The surface in question, on an arylsulfatase from Mycobacteriaceae, is a stretch of β-strands and their adjoining loops, where small hydrophobic side chains lie among threonines and charged residues. The binder that covers it is a 119-residue nanobody. All structures and binding outcomes here come from prediction, and none has been measured.

Target sequence, possibly a single domain of the enzyme: MNVRRRSFTIAAAVTIDTPEAEGVLFAQGGVAGGHSLFLKDGRLHYVYNWLGERIQTISAPEPVATGTHVLTAEFRKTADDPDTFSALGTLTLYIDTEAVGDAQIATQPGTFSLTGDGLCVGRDSGSAVADYPAPFPFVGGTIDRVIVDVSGDHYVDHEKQVLAYIARD

Starting nanobody: QVQLAETGGGLVQPGGARTLSCAASESLTSFAIVGWYRQAPGKPRELVAEIFAPGIKDYGDSLKGRFTISRDNAANTVNLQMNNLAPEDTALYYCNAQLYGGPPPQHYWGQGTQVTVSS

Folding the sequences together gives this model.
Amino acid sequence: MNVRRRSFTIAAAVTIDTPEAEGVLFAQGGVAGGHSLFLKDGRLHYVYNWLGERIQTISAPEPVATGTHVLTAEFRKTADDPDTFSALGTLTLYIDTEAVGDAQIATQPGTFSLTGDGLCVGRDSGSAVADYPAPFPFVGGTIDRVIVDVSGDHYVDHEKQVLAYIARD
Amino acid sequence: QVQLAETGGGLVQPGGARTLSCAASESLTSFAIVGWYRQAPGKPRELVAEIFAPGIKDYGDSLKGRFTISRDNAANTVNLQMNNLAPEDTALYYCNAQLYGGPPPQHYWGQGTQVTVSS
């Protein structure tokens, strides 16, 4: 999945069984560049790790309630930065239909680190993308599915490449 | 008490196009997922297309490229553009809205609109 320099959206349909639910919903890449959507300390977080040099974190200010949720990170590209070959834009977190946090971020021009095997669901295989104890598996709930949409290239794998999709509640 | 009303069905020739529309009695932006399902005679109801908040879309197998879902917030409708229709697309098409937040998600359904592709 190539999200570099493009608008993208990551949505995870989940069931949260306990307020202590935590772990990775989606991760791609590793310590030298990547991104991750995860729950930690009851809160939804997104990290874009720009080449291992700049950790860009967006966090929801309130815990995610128990029950069923669609948890979303949306990057809307607004510009290119020709000096770093980055896309600039707004990263917005959603819980269901409510925007719960946003920030400006830059996305990197190169491929993510080889320490990650590309897209992972429900854990961060290899080196950690963000400040959590990898693999940081999702516990205290279930992931029904994860959908990734890249601008002009909608990609959904219901059965073949999204590991947590097979873990139906 | 959400009410969903489908329009736009009818008879269409093979290779033709049709746009279905679903109007809702409450704001569709209140639902985490809205979309379209269909049911042909003797077959189970199947996903055609759905939109997740804030706009990510998912399609039934083999329908992407021929079918396009969109949401019009000003009109409070969710629409399905269907192109290159074939007899196997003949079905009753249902609007669906899904409310998340509690276990399990609540589904609301319209009464359906028939699309018939003549052979």
């Amino acid at each position: 999945m190539n999200v570099r320099r493009r608008s993208f959206t990551i949505a995870a349909a989940v069931t949260i069984d306990t307020p202590e639910a935590e772990g990775v919903l989606f991760a791609q890449g590793g310590v030298a560049g990547g991104h991750s959507l995860f729950l930690k300390d009851g809160r939804l977080h997104y990290v874009y790790n720009w080449l291992g040099e700049r950790i860009q974190t967006i966090s929801a200010p309130e815990p995610v309630a128990t029950g069923t949720h669609v948890l979303t990170a949306e990057f809307r590209k607004t510009a290119d930065d020709p000096d770093t070959f980055s896309a600039l834009g707004t990263l917005t977190l959603y819980i269901d239909t409510e925007a719960v946090g946003d920030a400006q971020i830059a996305t990197q021009p190169g491929t993510f680190s080889l320490t990650g095997d590309g897209l992972c669901v429900g854990r961060d295989s290899g080196s950690a993308v963000a400040d959590y104890p990898a693999p940081f598996p999702f516990v205290g709930g279930t992931i029904d599915r994860v959908i990734v949409d890249v601008s002009g290239d909608h990609y959904v794998d219901h059965e073949k490449q999204v590991l947590a999709y097979i873990a139906r509640d | 008490q959400v009410q969903l009303a489908e329009t736009g069905g009818g008879l269409v020739q093979p290779g033709g196009a049709r746009t279905l529309s679903c109007a809702a009695s409450e704001s569709l932006t209140s639902f985490a997922i809205v979309g379209w399902y269909r049911q042909a005679p003797g077959k189970p109801r199947e996903l055609v297309a759905e939109i997740f908040a804030p706009g990510i879309k998912d399609y039934g197998d083999s329908l992407k490229g021929r079918f396009t879902i969109s949401r019009d917030n000003a009109a409070n409708t969710v629409n399905l553009q269907m192109n290159n229709l074939a007899p196997e697309d003949t079905a009753l098409y249902y609007c669906n809205a899904q409310l998340y937040g509690g276990p399990p998600p609540q589904h609301y359904w319209g009464q359906g609109t028939q699309v018939t592709v003549s052979s």

Residues are numbered sequentially along each chain, without an antibody numbering scheme. At the start, the binder's CDR1 meets target V70, CDR2 spreads from target T97 across to R145, I147 and D149, and CDR3 runs along target T68 to V70. Each trial edits the best design so far, called the reference, and is judged against it.

## Trial 1: I33 and A53

Our model estimates that I33→L with A53→S greatly diminishes binding. In the reference, I33 in CDR1 rests against target V70, and A53 in CDR2 against target T97. Leucine moves the side chain's branch point and serine adds a hydroxyl, so either could upset a close nonpolar fit. The variant has no reliable docked structure, and the two effects cannot be separated. Both edits are dropped.

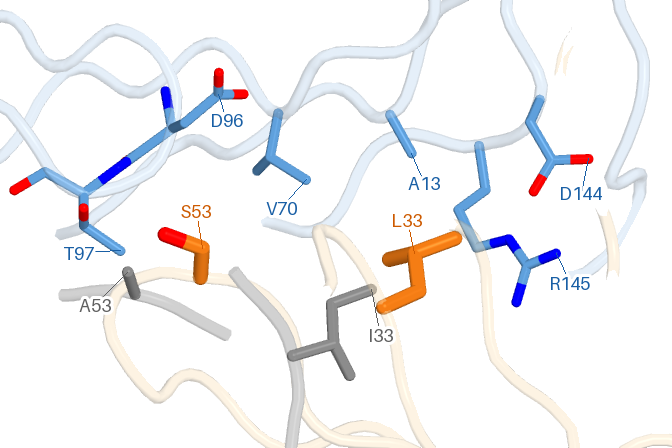
I33→L and A53→S near target V70 and T97, with old side chains in gray, new ones in orange and target residues in blue. The close-ups each come from a single predicted structure, whose polar contacts are dashed; the discussion ignores those that don't recur across predictions.

## Trial 2: A32

If A32→G is made, the binder is predicted to bind far worse. The methyl group of A32, in CDR1, touches target V70, and without it the model cannot place the binder with confidence. Glycine both removes that contact and loosens the backbone, and either may explain the loss. Alanine stays.

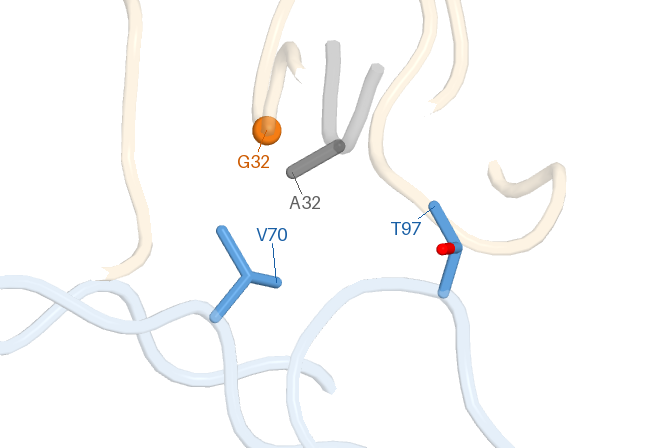
A32→G beside target V70 and T97.

## Trial 3: D58

Logged D58→M. Predicted affinity for the target: about the same. D58, in CDR2, forms a salt bridge with target R145 and lies against I147. Methionine gives up the bridge, keeps I147 and reaches target L163. The charge pair therefore looks dispensable, or at least exchangeable for hydrophobic contact. The reference is unchanged.

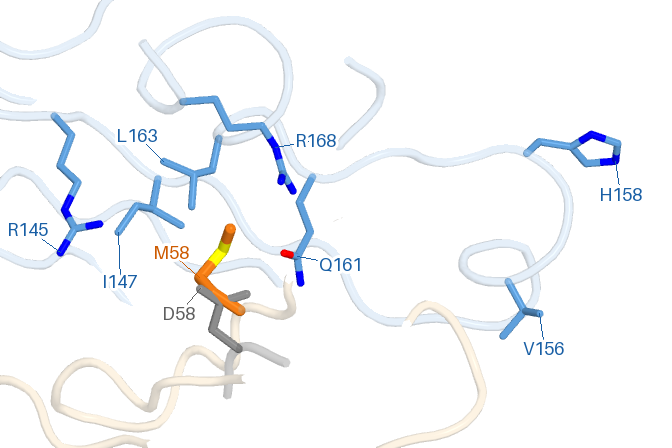
D58→M with target R145, I147 and L163 among the surrounding residues.

## Trial 4: E50 and G101

The model estimates that E50→D with G101→M sharply reduces binding. E50 in CDR2 also pairs with target R145, while G101 in CDR3 hydrogen-bonds to target T68, backbone to backbone. No dependable complex emerges for the variant. Aspartate keeps the charge but may be too short to reach, and methionine may crowd a close backbone approach. Either could be responsible, and neither is kept.

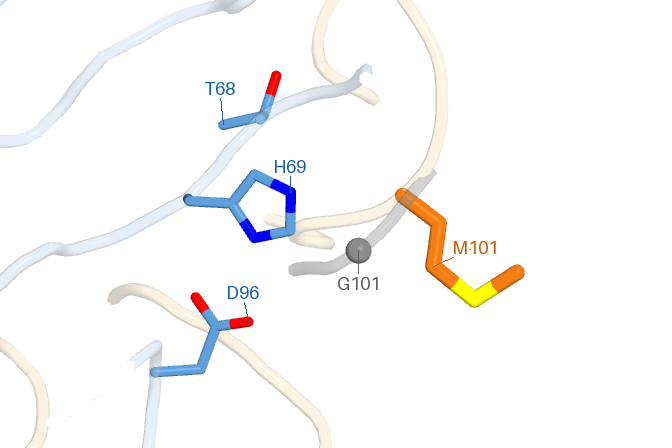
G101→M near target T68, H69 and D96.

## Trial 5: F31

With F31→Q, the binder is expected to bind much worse. F31, in CDR1, only grazes target T97, yet the glutamine variant cannot be docked convincingly. So faint a contact does not explain the result. The ring may help shape CDR1, but that is conjecture. Phenylalanine stays.

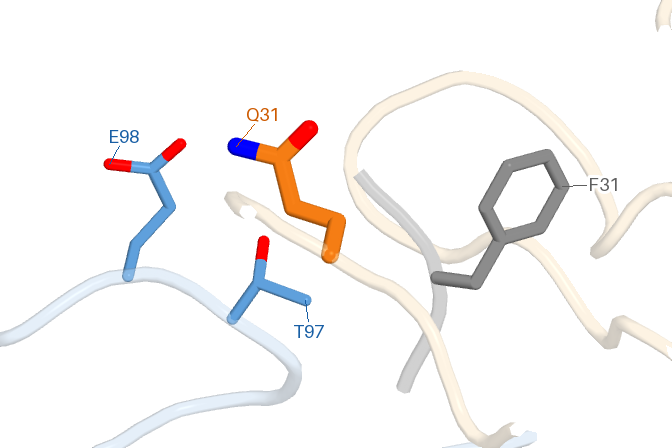
F31→Q near target T97 and E98, with the variant laid onto the earlier design's pose.

## Trial 6: D58 and P105

Logged D58→L and P105→V. Predicted affinity: greatly improved. In CDR2, L58 leaves the aspartate's contacts with target R145 and I147 and settles against target H154, while binder I56 also loses touch with I147. In CDR3, V105 lies against target T68, as the proline did.

These contacts do not obviously account for so large a gain. Leucine may suit the histidine ring, or replacing proline may let CDR3 sit more comfortably, but neither edit is tested alone. The result does reinforce that position 58 needs no salt bridge. Both edits enter the new reference.

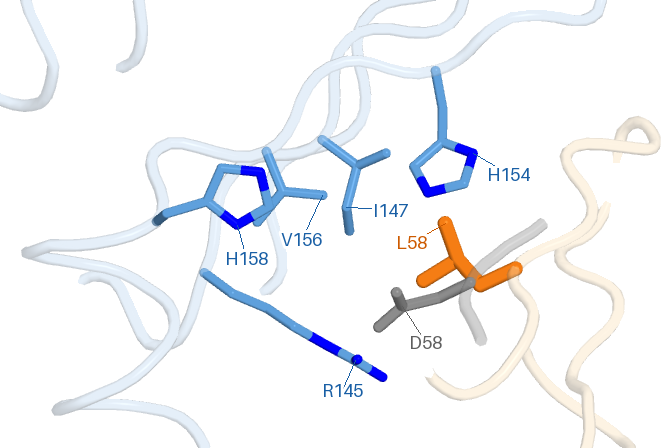
D58→L among target R145, I147, H154, V156 and H158.

## Trial 7: F52 and G101

Our model estimates that F52→I with G101→D weakens binding severely. F52, in CDR2, lies against target I147, and G101 holds target T68 through backbone hydrogen bonds. The variant finds no credible binding position. Isoleucine offers less surface than the flat ring, and aspartate puts a charged side chain where there was none. Both are plausible causes, and the pair is discarded.

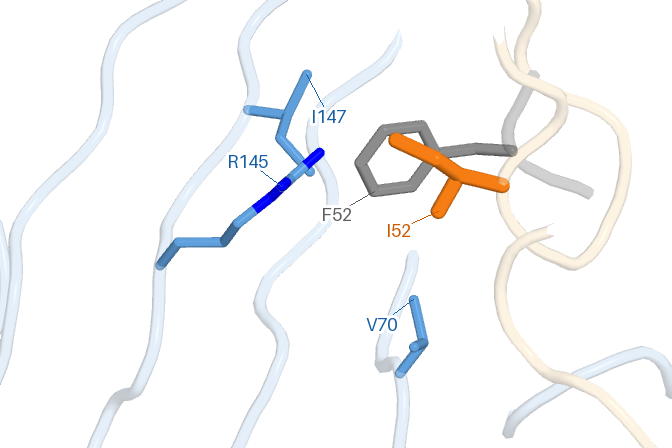
F52→I facing target V70, R145 and I147.

## Trial 8: E50 and Y100

If E50→L and Y100→H are made, predicted binding is far worse. Leucine cannot form the salt bridge that E50 makes with target R145. Histidine is smaller and more polar than Y100, which stretches from CDR3 over target T68, H69 and V70. With no trustworthy complex to inspect, the loss cannot be assigned to either edit. The reference stands.

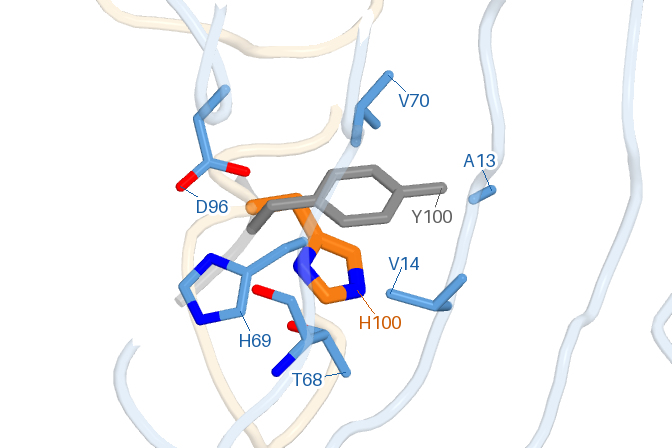
Y100→H near target T68, H69 and V70, with the variant laid onto the earlier design's pose.

## Trial 9: P103

Logged P103→E. Computed affinity: improved. The CDR3 proline only brushes target G67 and T68, whereas glutamate makes fuller contact with T68 and extends to T15. Elsewhere, binder G102 gains a backbone-to-backbone hydrogen bond with T68, A32 reaches target D96, and F52 reaches target A11.

The new carboxylate sits near target D17, a like charge, so electrostatics is an unlikely source of the gain. More probably, losing the proline lets the loop settle along the target. E103 is carried into the reference.

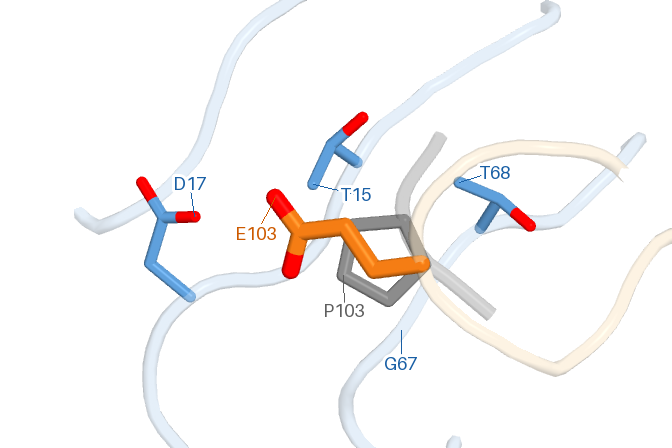
P103→E beside target T15, D17, G67 and T68.

## Trial 10: V105

The model estimates that V105→H greatly diminishes binding. Valine at this CDR3 position sits against target T68, as proline did earlier, but histidine leaves the binder without a well-defined placement. The spot probably suits a compact nonpolar side chain better than a larger, polar ring. Valine stays.

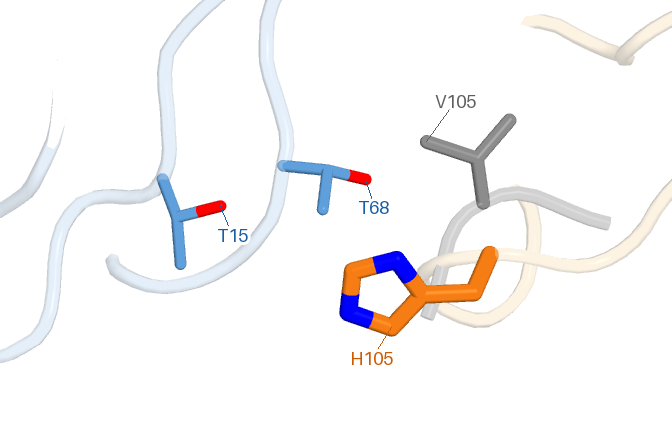
V105→H near target T15 and T68, with the variant laid onto the earlier design's pose.

## Trial 11: Y100

If Y100→F is made, the binder is predicted to bind about equally well. Phenylalanine covers target T68, H69 and V70 just as tyrosine does, although binder F52 slips away from target A11. The hydroxyl appears to contribute little, which suggests that the ring does the work. The reference keeps tyrosine.

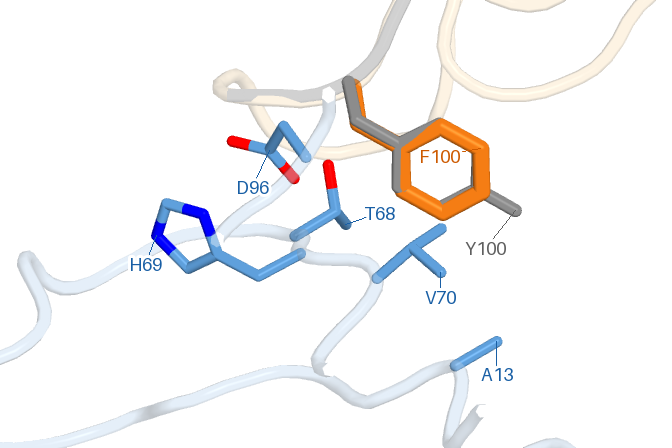
Y100→F over target T68, H69 and V70, with A13 and D96 nearby.

## Trial 12: A32

Logged A32→L. Predicted affinity: worsened. Leucine touches the same target residues as alanine, V70 and D96, but the binder shifts. Its F52 loses target A11 and V70 while picking up R145, its A53 leaves target T97, and its Y100 gains target A13.

The extra bulk seems to lever CDR2 out of place. Since glycine also fares badly here, a methyl group looks close to the right size, and alanine is retained.

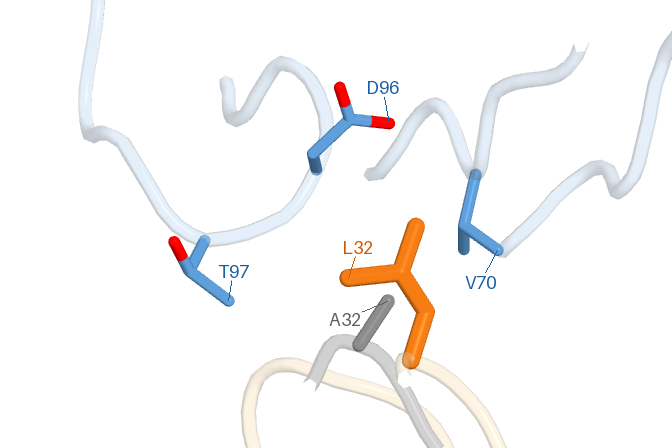
A32→L against target V70, D96 and T97.

## Trial 13: F52

Our model estimates that F52→W boosts binding. Phenylalanine touches target A11, V70 and I147, and tryptophan keeps these while adding A13 and R145. Nearby in CDR2, P54 gains contact with target E74 and I56 recovers target I147.

Small alanine side chains plausibly leave room on the strands for the wider indole, which can cover nonpolar surface and lie alongside the arginine. As a lone edit, W52 earns the credit, and it joins the reference.

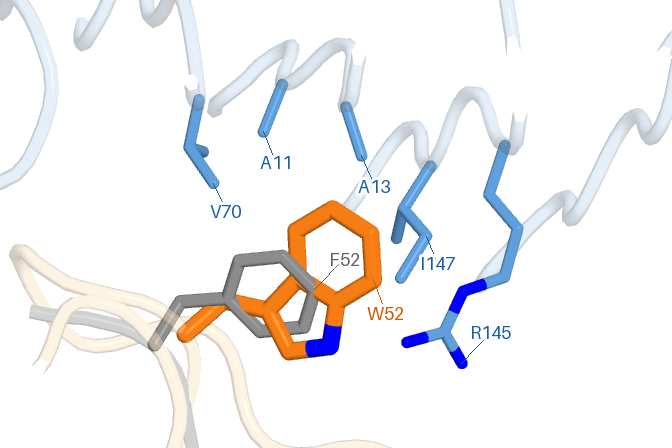
F52→W among target A11, A13, V70, R145 and I147.

## Trial 14: K57

With K57→E, the binder is expected to bind about as well as before. K57, in CDR2, has a backbone hydrogen bond to target Q161. The glutamate variant lacks it and only skims target H154. Neither that bond nor the sign of the charge seems to matter much at this edge of the interface. Lysine stays.

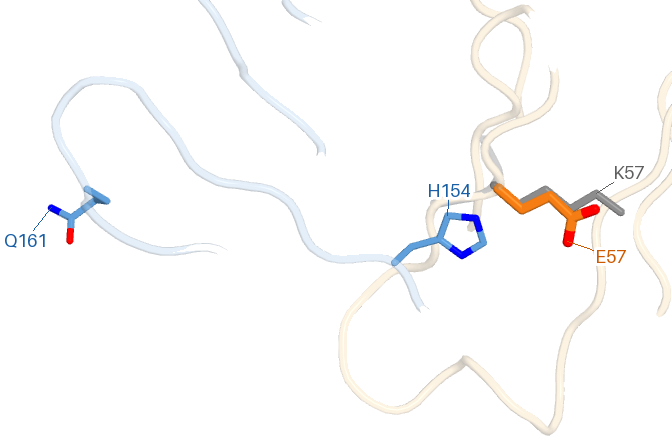
K57→E near target H154 and Q161.

## Trial 15: Y100 and G101

Logged Y100→D and G101→S. Modelled affinity: much worse. The tyrosine's cover over target T68, H69 and V70 gives way to a backbone hydrogen bond from D100 to T68. S101 makes only glancing contact with T68, and the glycine's hydrogen bonds are gone, as is the backbone-to-backbone bond from G102.

The binder shifts, and its P54 and I56 lose target E74 and D149 respectively. New contacts from binder A53 to target D96, Q98 to R145 and L99 to T68 evidently do not compensate. CDR3 seems to have lost its grip, through either edit or both, and neither is kept.

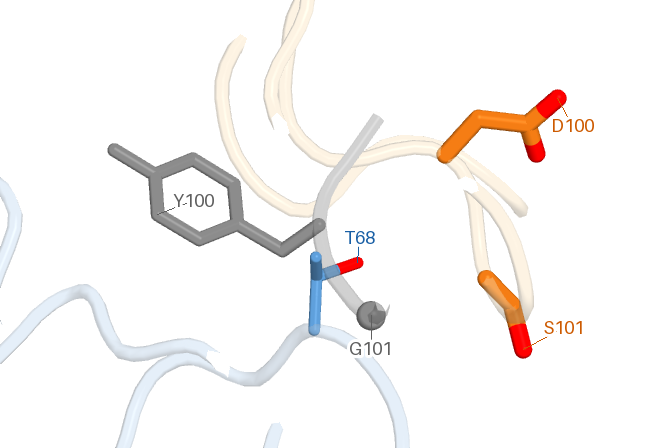
Y100→D and G101→S beside target T68, with the old binder laid onto the new pose.

## Trial 16: Y100 and E103

The model estimates that Y100→M with E103→T leaves binding essentially unchanged. Methionine keeps the tyrosine's contacts with target T68, H69 and V70 and adds D96. Threonine removes the like charge near target D17 but only lightly meets T15, G67 and T68, and binder G102 loses its backbone-to-backbone bond with T68.

Gains and losses may cancel here. Even so, the pair suggests that position 100 can do without an aromatic ring and position 103 without glutamate. The reference is unchanged.

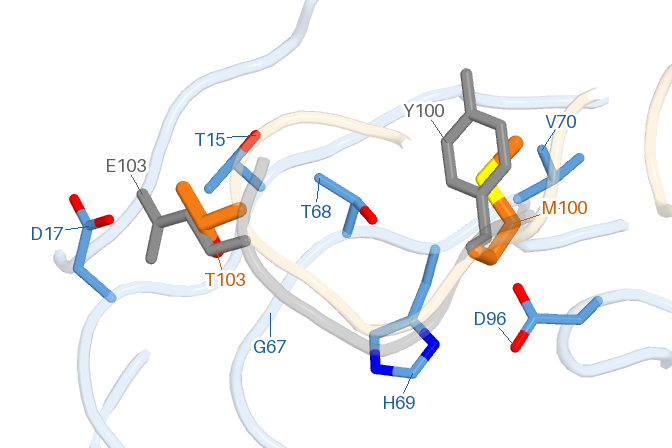
Y100→M and E103→T near target T15, D17, T68, H69, V70 and D96.

## Trial 17: G102

If G102→L is made, predicted binding is about the same. Leucine retains a backbone hydrogen bond to target T68 but loses the backbone-to-backbone one, while binder L58 picks up target I147. This CDR3 position apparently has room for a side chain without profiting from it. The edit is not adopted.

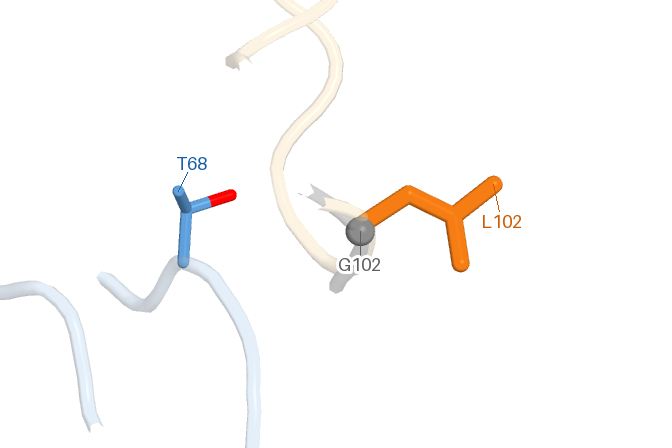
G102→L beside target T68.

## The resulting design

The best design overall is the reference from trial 13, which carries F52→W, D58→L, P103→E and P105→V. It is predicted to bind far better than the starting nanobody, and its interface is modelled with confidence.

Final nanobody: QVQLAETGGGLVQPGGARTLSCAASESLTSFAIVGWYRQAPGKPRELVAEIWAPGIKLYGDSLKGRFTISRDNAANTVNLQMNNLAPEDTALYYCNAQLYGGEPVQHYWGQGTQVTVSS

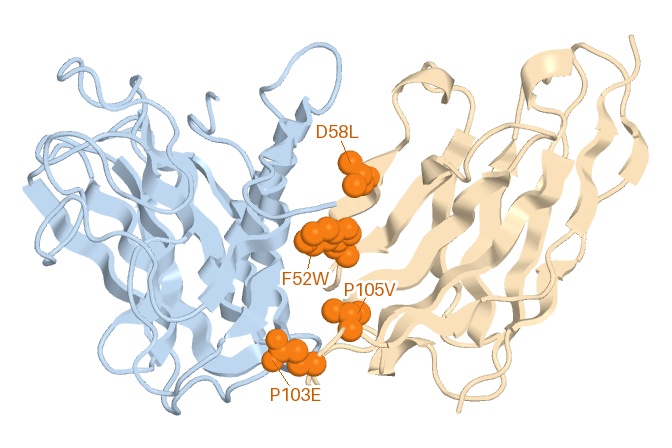
The whole final complex, with the target in pale blue, the binder in pale orange and the side chains that differ from the start as orange spheres.

## What this target wants

The predictions favor nonpolar cover around target V70. Binder position 52 does best with tryptophan, which spans from target A11 and A13 to R145 and I147. Position 32 prefers alanine to a smaller or larger residue, and position 100 accepts a large, mostly nonpolar side chain: tyrosine, phenylalanine or, in a paired edit, methionine.

Along target T68, they favor a CDR3 that lies close enough for backbone hydrogen bonds, with glycine at 101, glutamate rather than proline at 103, and a compact nonpolar residue such as valine at 105. At target R145, the salt bridge from E50 persists in the final design, while position 58 can be hydrophobic. Positions 57 and 102 tolerate the substitutions tried.

The clearest things to avoid are glycine or leucine at 32, histidine at 105 and glutamine in place of F31. Changes to I33, E50, A53 and G101, and histidine or aspartate at 100, also accompany large predicted losses, but only in paired edits, so their individual costs remain unknown.